Engineer: The target is Carboxylesterase NP, from Actinomycetes, possibly just one domain of it: MTTVLTLPADGPVIASEADAIDVLGEAFGHGADLVAVPVERLDPEFFRLRSGLAGAITQKFAQYGVRLAVVGDVSRWTAEPGPVADWGRESNEGRHLRFVGDVAELGA

The starting design is a 92-residue minibinder: SNKKVKKKAEKILKKLKKLIKMLKNPSEDDVDEIYDRLDDVIDDIEDLEEEGDEGYDLARDLRRIAKRIKNIKKLLRPVEAQYDFVEDIANN

Structure prediction before any mutation:
Amino acid sequence: MTTVLTLPADGPVIASEADAIDVLGEAFGHGADLVAVPVERLDPEFFRLRSGLAGAITQKFAQYGVRLAVVGDVSRWTAEPGPVADWGRESNEGRHLRFVGDVAELGA
Amino acid sequence: SNKKVKKKAEKILKKLKKLIKMLKNPSEDDVDEIYDRLDDVIDDIEDLEEEGDEGYDLARDLRRIAKRIKNIKKLLRPVEAQYDFVEDIANN
């Protein structure tokens, strides 16, 4: 059974590995093995692949055995063909990072 | 390659998770046990920190999680402050 921690859209921006560790600490407090992060909580640099932020955050979640889902409309970054759209599709084929429009999709 | 370091980190993380769980339904007796267990975890993190670059990086993460426990402990402090206040009155 998957226990999901859904972060509120209202809250601090997640912009670093340290922020990811803070979220992971909260997940541990809830016994969660999946964290749903509203896209509004992410620094836009998350979607700049050259920034390395997405990789750094995802690697921390994977290291501590917690899956990550980004919830909301990410089409402003994924609608055009290119590296970001490819990354989104490849992430959804894996287990560590998913992009979903709504938290209800995590329960299916 | 650094399976020993990773195993140490996993043991420390288990201790941290147990402390976090204890804080969900704390009792007066749990406060002292939380202090004792946190001291043990801090010692373990310090030992891990000396285990090369991977140990140092893991210790940094675990210390930040431990800091979360310390911040929750501050929320328990109003109960301790009430006891201290009562003792101060009784002693004066």

Where do they meet?

Analyst: Binder helices 1 and 3 cover a mostly helical site. The target offers hydrophobic I21, F28 and Y64, small G25 and G29, and charges including D22 and K60. All structures and binding changes here are computed, with no confirmation by measurement.

Engineer: The first step is I20V with R68K. Binder I20 touches target F28 and G29, and binder R68 touches target G25 and E26. Is the predicted binding stronger or weaker?

Analyst: Stronger, so this becomes the running best. The valine keeps target G29, the lysine meets target D22 and G25, and binder I65 and I69 gain contacts. Smaller side chains may let the binder settle closer, though neither swap is isolated.

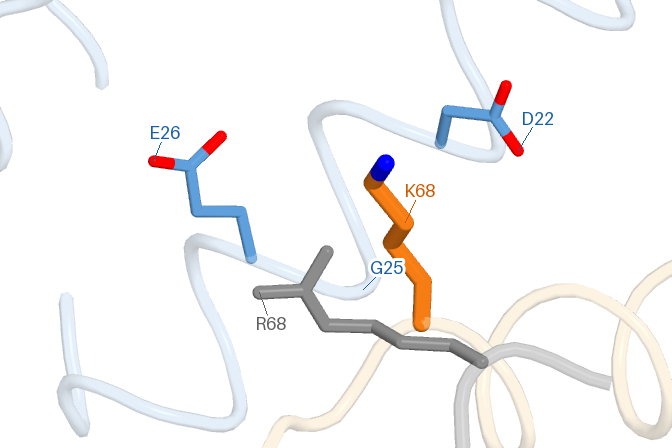
R68K beside target D22, G25 and E26, with the old side chain gray, the new one orange and target residues blue. Throughout, dashed lines are the polar contacts of just the one model drawn; only those that persist from model to model count as bonds in the text.

Engineer: Next come N2E, L13I and K17R. Binder N2 has no steady contact, L13 touches target F28 and Y64, and binder K17 also touches F28. Is predicted binding worse?

Analyst: No, it's comparable, and the running best stays. The arginine adds a hydrogen bond to target A32's backbone, but the combination brings no clear benefit.

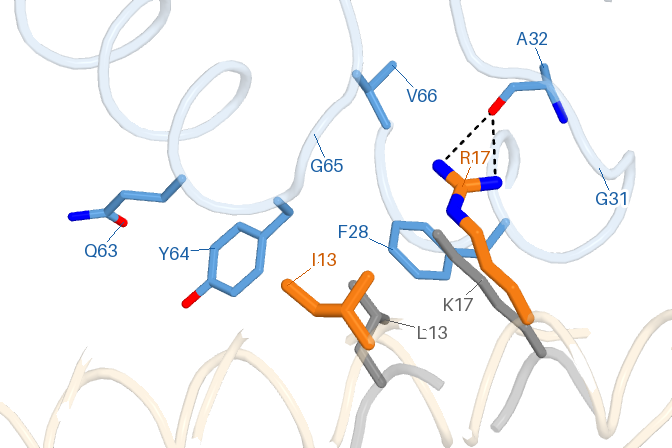
K17R and L13I near target F28, A32 and Y64.

Engineer: Binder D61 and R64 both touch target I21. D61 pairs with target K60 and hydrogen-bonds to target Y64; R64 pairs with target D22 and hydrogen-bonds to target A18's backbone. Should D61L with R64K count as a predicted gain?

Analyst: No, a large loss, with no reliable pose. Leucine cannot form the salt bridge, and lysine offers fewer hydrogen bonds than arginine; either could matter.

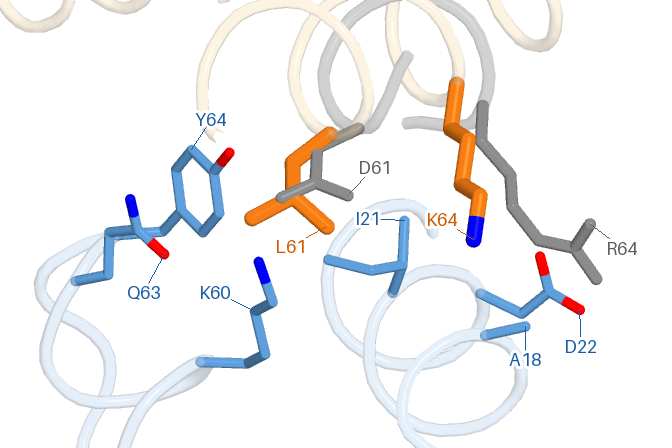
D61L and R64K laid onto the earlier pose, near target D22, K60 and Y64.

Engineer: L58S changes a residue grazing target Q63 and Y64, while R64Y replaces the partner of target D22. Stronger or weaker in the model?

Analyst: Weaker. The new tyrosine touches target I21 and hydrogen-bonds to D22, probably a poor substitute for a charge pair. The serine remains marginal.

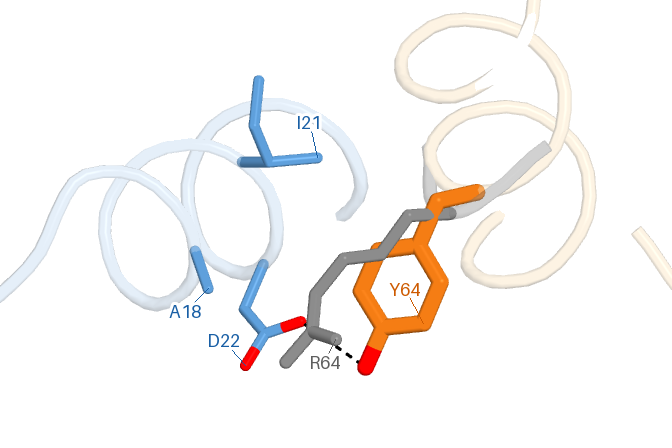
R64Y beside target A18, I21 and D22.

Engineer: Take K17E, N25D and I69A. Binder K17 touches target F28, binder N25 has no steady partner, and loop residue I69 covers target G25, F28 and G29. Is predicted binding worse?

Analyst: Yes, far worse. Alanine hardly reaches that patch, so lost packing is a plausible cause, though the added negative charges may contribute.

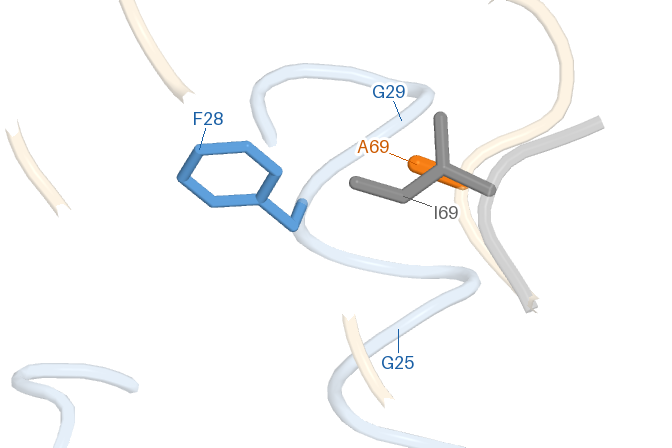
I69A beside target G25, F28 and G29.

Engineer: K24E alters a residue skimming target G29 and H30, and R64Y again replaces target D22's partner. Is a gain expected?

Analyst: No, a large loss, without a dependable pose. The missing salt bridge may combine badly with added negative charge near an acidic target.

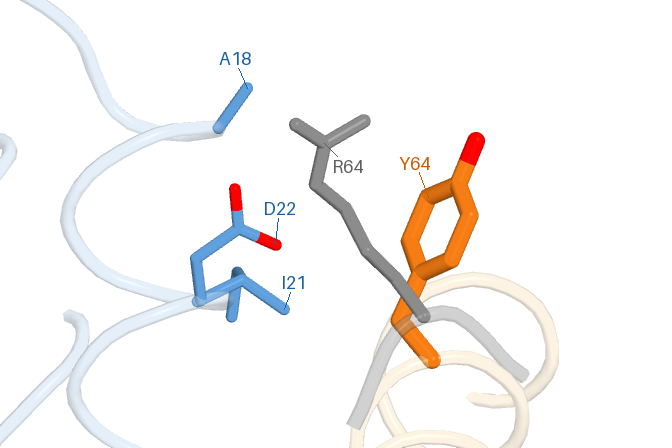
R64Y near target A18, I21 and D22.

Engineer: Binder K68 rests on target D22 and G25, while binder Q82 has no steady contact. Is K68Y with Q82L predicted stronger or weaker?

Analyst: Much weaker, and its placement is uncertain. A bulky neutral ring may suit that acidic stretch less than flexible lysine does.

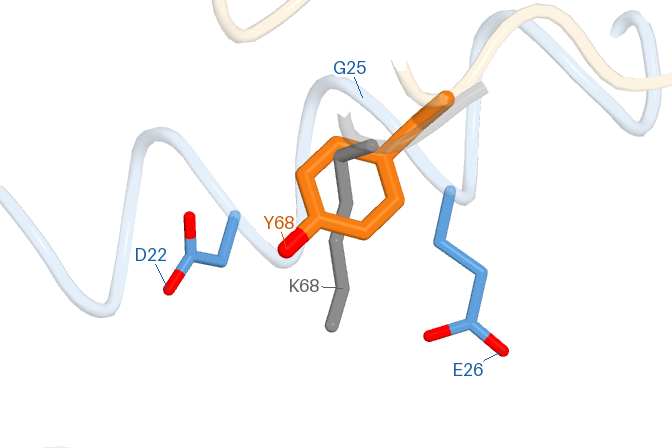
K68Y beside target D22, G25 and E26.

Engineer: Now R64L, I65L and K68M. Binder R64 and K68 meet target D22, and binder I65 lies against target G25, F28 and Y64. Is modelled binding worse?

Analyst: Yes, far worse, with no trustworthy pose. Removing both positive charges near target D22 is a likely cause, and leucine may also fit differently.

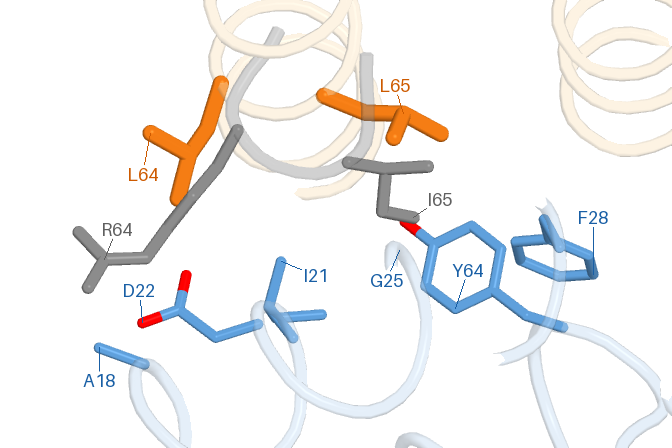
R64L and I65L laid onto the earlier pose, near target D22, G25, F28 and Y64.

Engineer: Binder V20 touches target G29, and binder A90 has no steady partner. Is V20I with A90S a predicted gain?

Analyst: No, a loss. The isoleucine regains target F28, but binder I65 and I69 lose contacts. Extra bulk at 20 may hold them away, consistent with the first step.

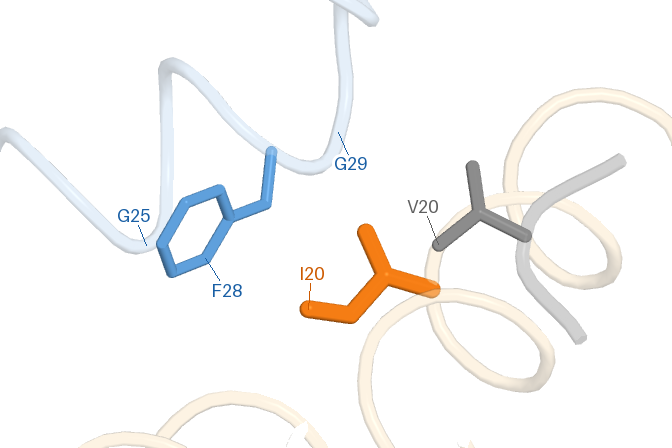
V20I beside target G25, F28 and G29.

Engineer: D61N and R64W replace the partners of target K60 and D22. Stronger or weaker, by prediction?

Analyst: Far weaker, with no clear docking. Both replacements are neutral, so the loss of both salt bridges probably matters.

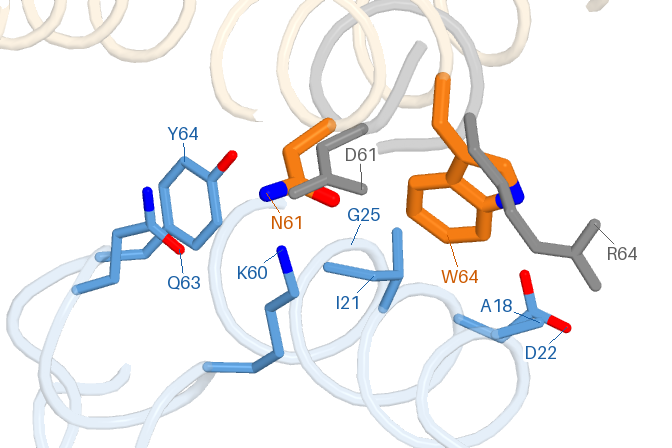
R64W and D61N laid onto the earlier pose, near target I21, D22 and K60.

Engineer: D61P, R64M and I65Y change those same partners plus the isoleucine over target G25. Is predicted binding worse?

Analyst: Yes, by a lot, and no pose is reliable. Besides the lost charges, proline may distort the helix and tyrosine may crowd the interface.

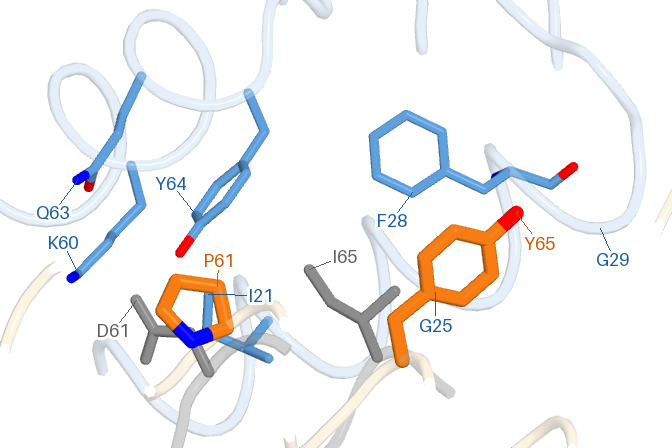
D61P and I65Y laid onto the earlier pose, near target G25, F28, K60 and Y64.

Engineer: R64F and K68E replace both residues meeting target D22. Should we expect a gain?

Analyst: No, a large predicted loss, with the pose unresolved. Phenylalanine cannot pair with target D22, and glutamate probably repels it.

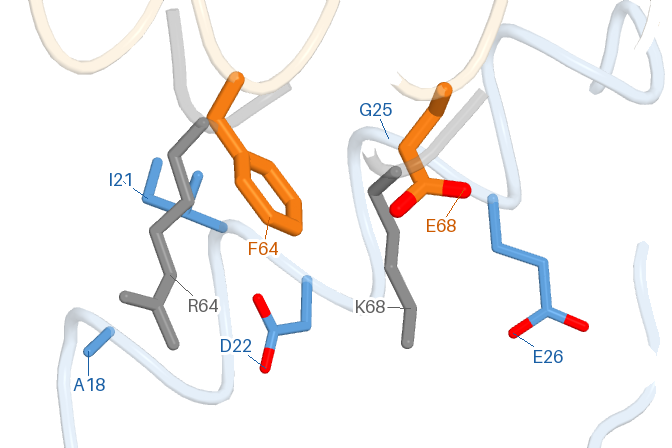
R64F and K68E near target I21, D22 and E26.

Engineer: L13I and K17R return, changing residues that touch target F28, now with E46D at a position lacking steady contact. Is the prediction stronger or weaker?

Analyst: Stronger, making this the running best. Both keep target F28, and the arginine again hydrogen-bonds to target A32's backbone. The same pair is neutral alongside N2E, and the contacts don't clearly explain the difference.

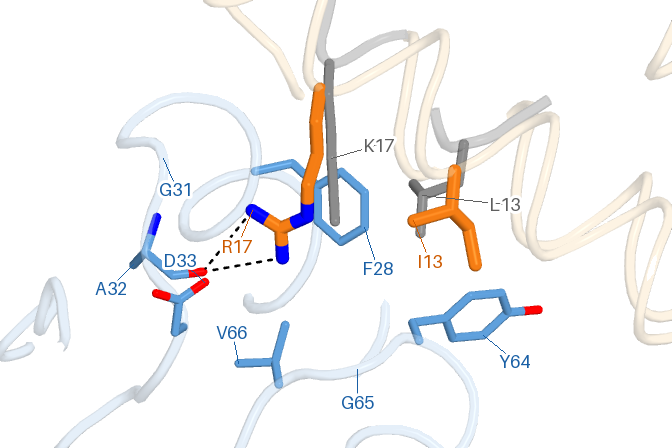
K17R and L13I near target F28, A32, D33 and Y64.

Engineer: Binder L58 now touches target Q63 and Y64, while binder L76 sits in a loop without a steady partner. Is L58A with L76K predicted to bind worse?

Analyst: No, better, and both swaps join the running best. Alanine only brushes the target, while binder R17 gains a hydrogen bond to target G65's backbone. Less bulk might allow better seating, but L76K could contribute too.

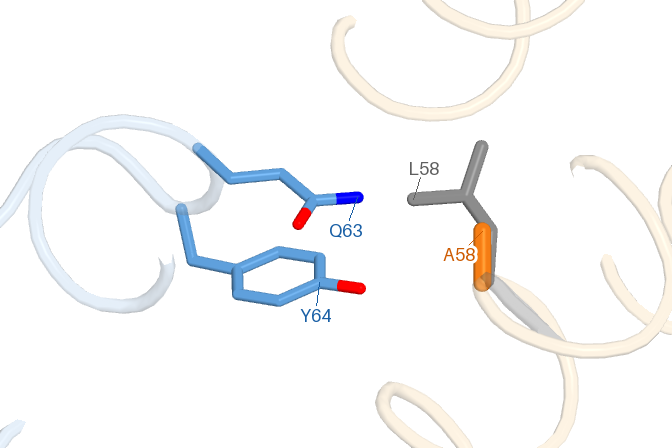
L58A beside target Q63 and Y64.

Engineer: Binder R17 now touches target F28, bonds to the A32 and G65 backbones, and pairs with D33. Binder D61 still holds target K60 and Y64. Is R17M with D61I a predicted gain?

Analyst: No, a heavy loss, without a credible pose. These hydrophobic side chains presumably forfeit the polar links at both positions.

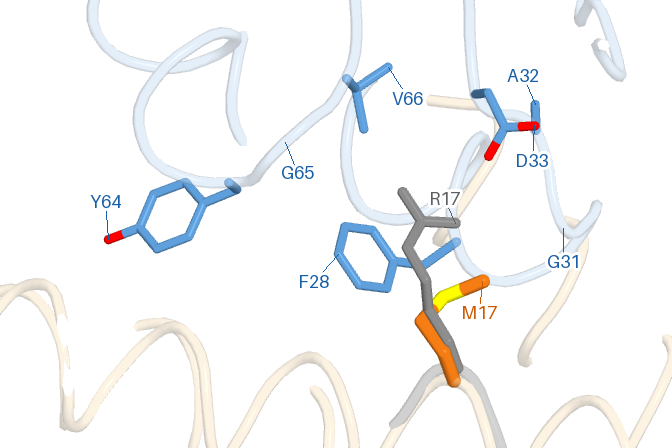
R17M laid onto the earlier pose, near target F28, A32, D33 and G65.

Engineer: D61E lengthens the partner of target K60, and I65V shortens the residue against target L24, G25, F28 and Y64. Stronger or weaker in the model?

Analyst: Much weaker, with uncertain placement. The charge is preserved, which suggests that reach at 61, packing at 65, or both matter.

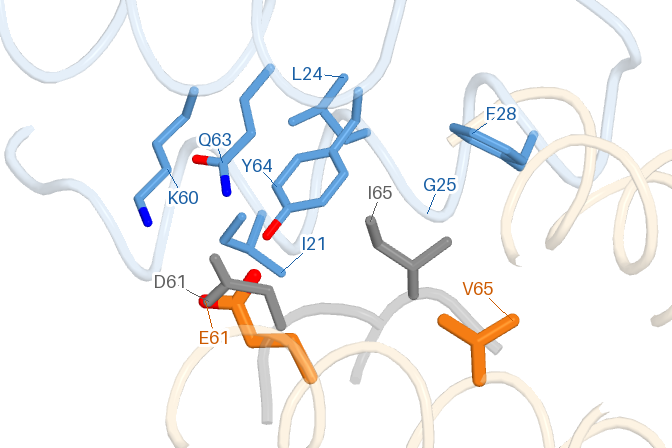
I65V and D61E laid onto the earlier pose, near target L24, F28, K60 and Y64.

Engineer: Y56F, D57N and A66P change helix 3 residues with no steady target contact. Is predicted binding worse?

Analyst: Yes, far worse. Binder I65 loses target L24, and binder I69 loses target F28. Proline probably disturbs the helix that positions them.

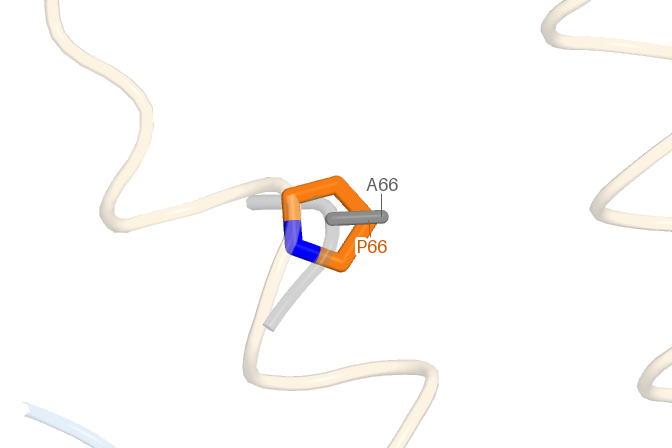
A66P, with no target residue close enough to draw.

Engineer: D61V replaces target K60's partner, and K68I replaces the lysine on target D22 and G25. Is that a computed gain?

Analyst: No, a large loss, with no dependable pose. Both charges vanish, and beta-branched replacements may also weaken the helix.

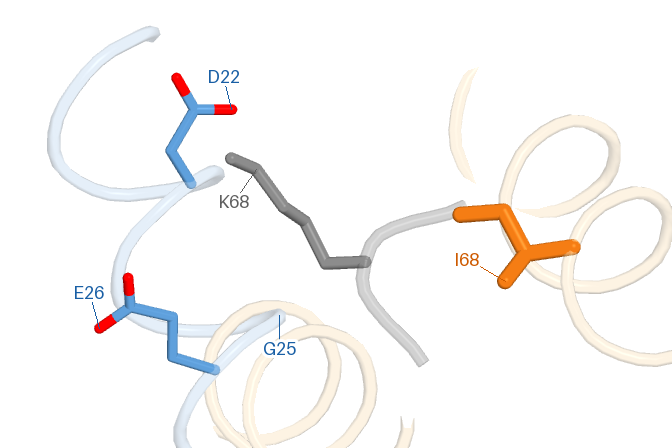
K68I laid onto the earlier pose, near target D22, G25 and E26.

Engineer: D61V with R64K changes the residues paired with target K60 and D22. Is predicted binding stronger or weaker?

Analyst: Far weaker. Both still touch target I21, but the salt bridges and the hydrogen bond to target Y64 disappear, and binder I65 and I69 lose packing. A positive charge at 64 apparently doesn't guarantee the pairing.

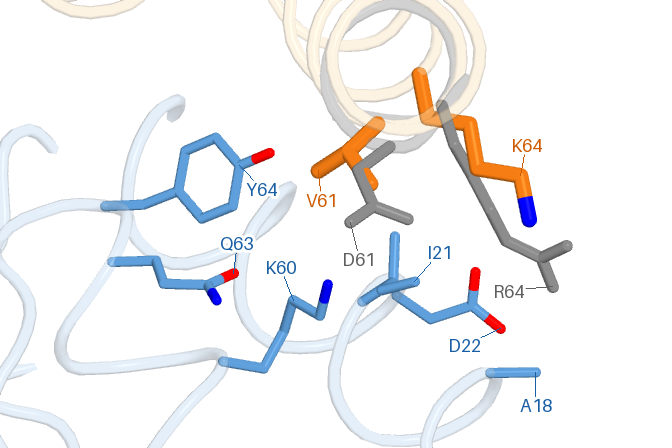
D61V and R64K near target I21, D22, K60 and Y64.

Engineer: Which design is best overall?

Analyst: The one carrying L13I, K17R, I20V, E46D, L58A, R68K and L76K. It is predicted to bind far better than the start, with a confidently modelled interface: SNKKVKKKAEKIIKKLRKLVKMLKNPSEDDVDEIYDRLDDVIDDIDDLEEEGDEGYDAARDLRRIAKKIKNIKKLKRPVEAQYDFVEDIANN

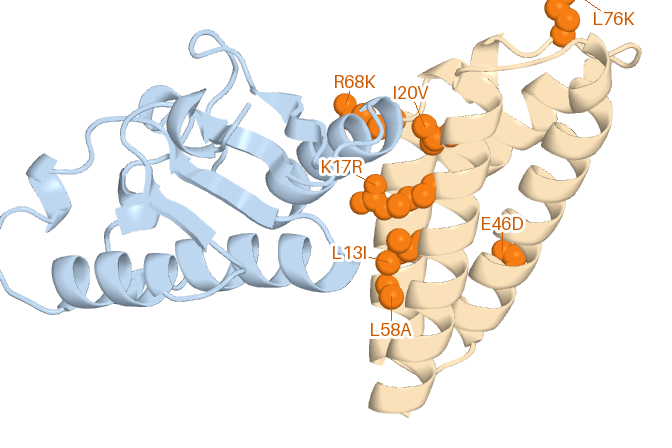
The final complex, with the target pale blue, the binder pale orange and side chains that differ from the start as orange spheres.

Engineer: What does this target want from a binder?

Analyst: The predictions favor a hydrophobic center, with binder I13, L16, L62, I65 and I69 covering the patch around target F28 and Y64. Around it, they favor aspartate at binder 61 for target K60 and Y64, arginine at 64 and lysine at 68 near target D22, and arginine at 17 for target D33 and nearby backbone. Compact valine at 20 and alanine at 58 accompany gains.

They disfavor stripping those charges, placing an acid near target D22, shrinking binder I65 or I69, and putting proline in helix 3. Every variant altering binder D61 or R64 is predicted weaker, though the swaps come in groups, so each residue's share remains an inference.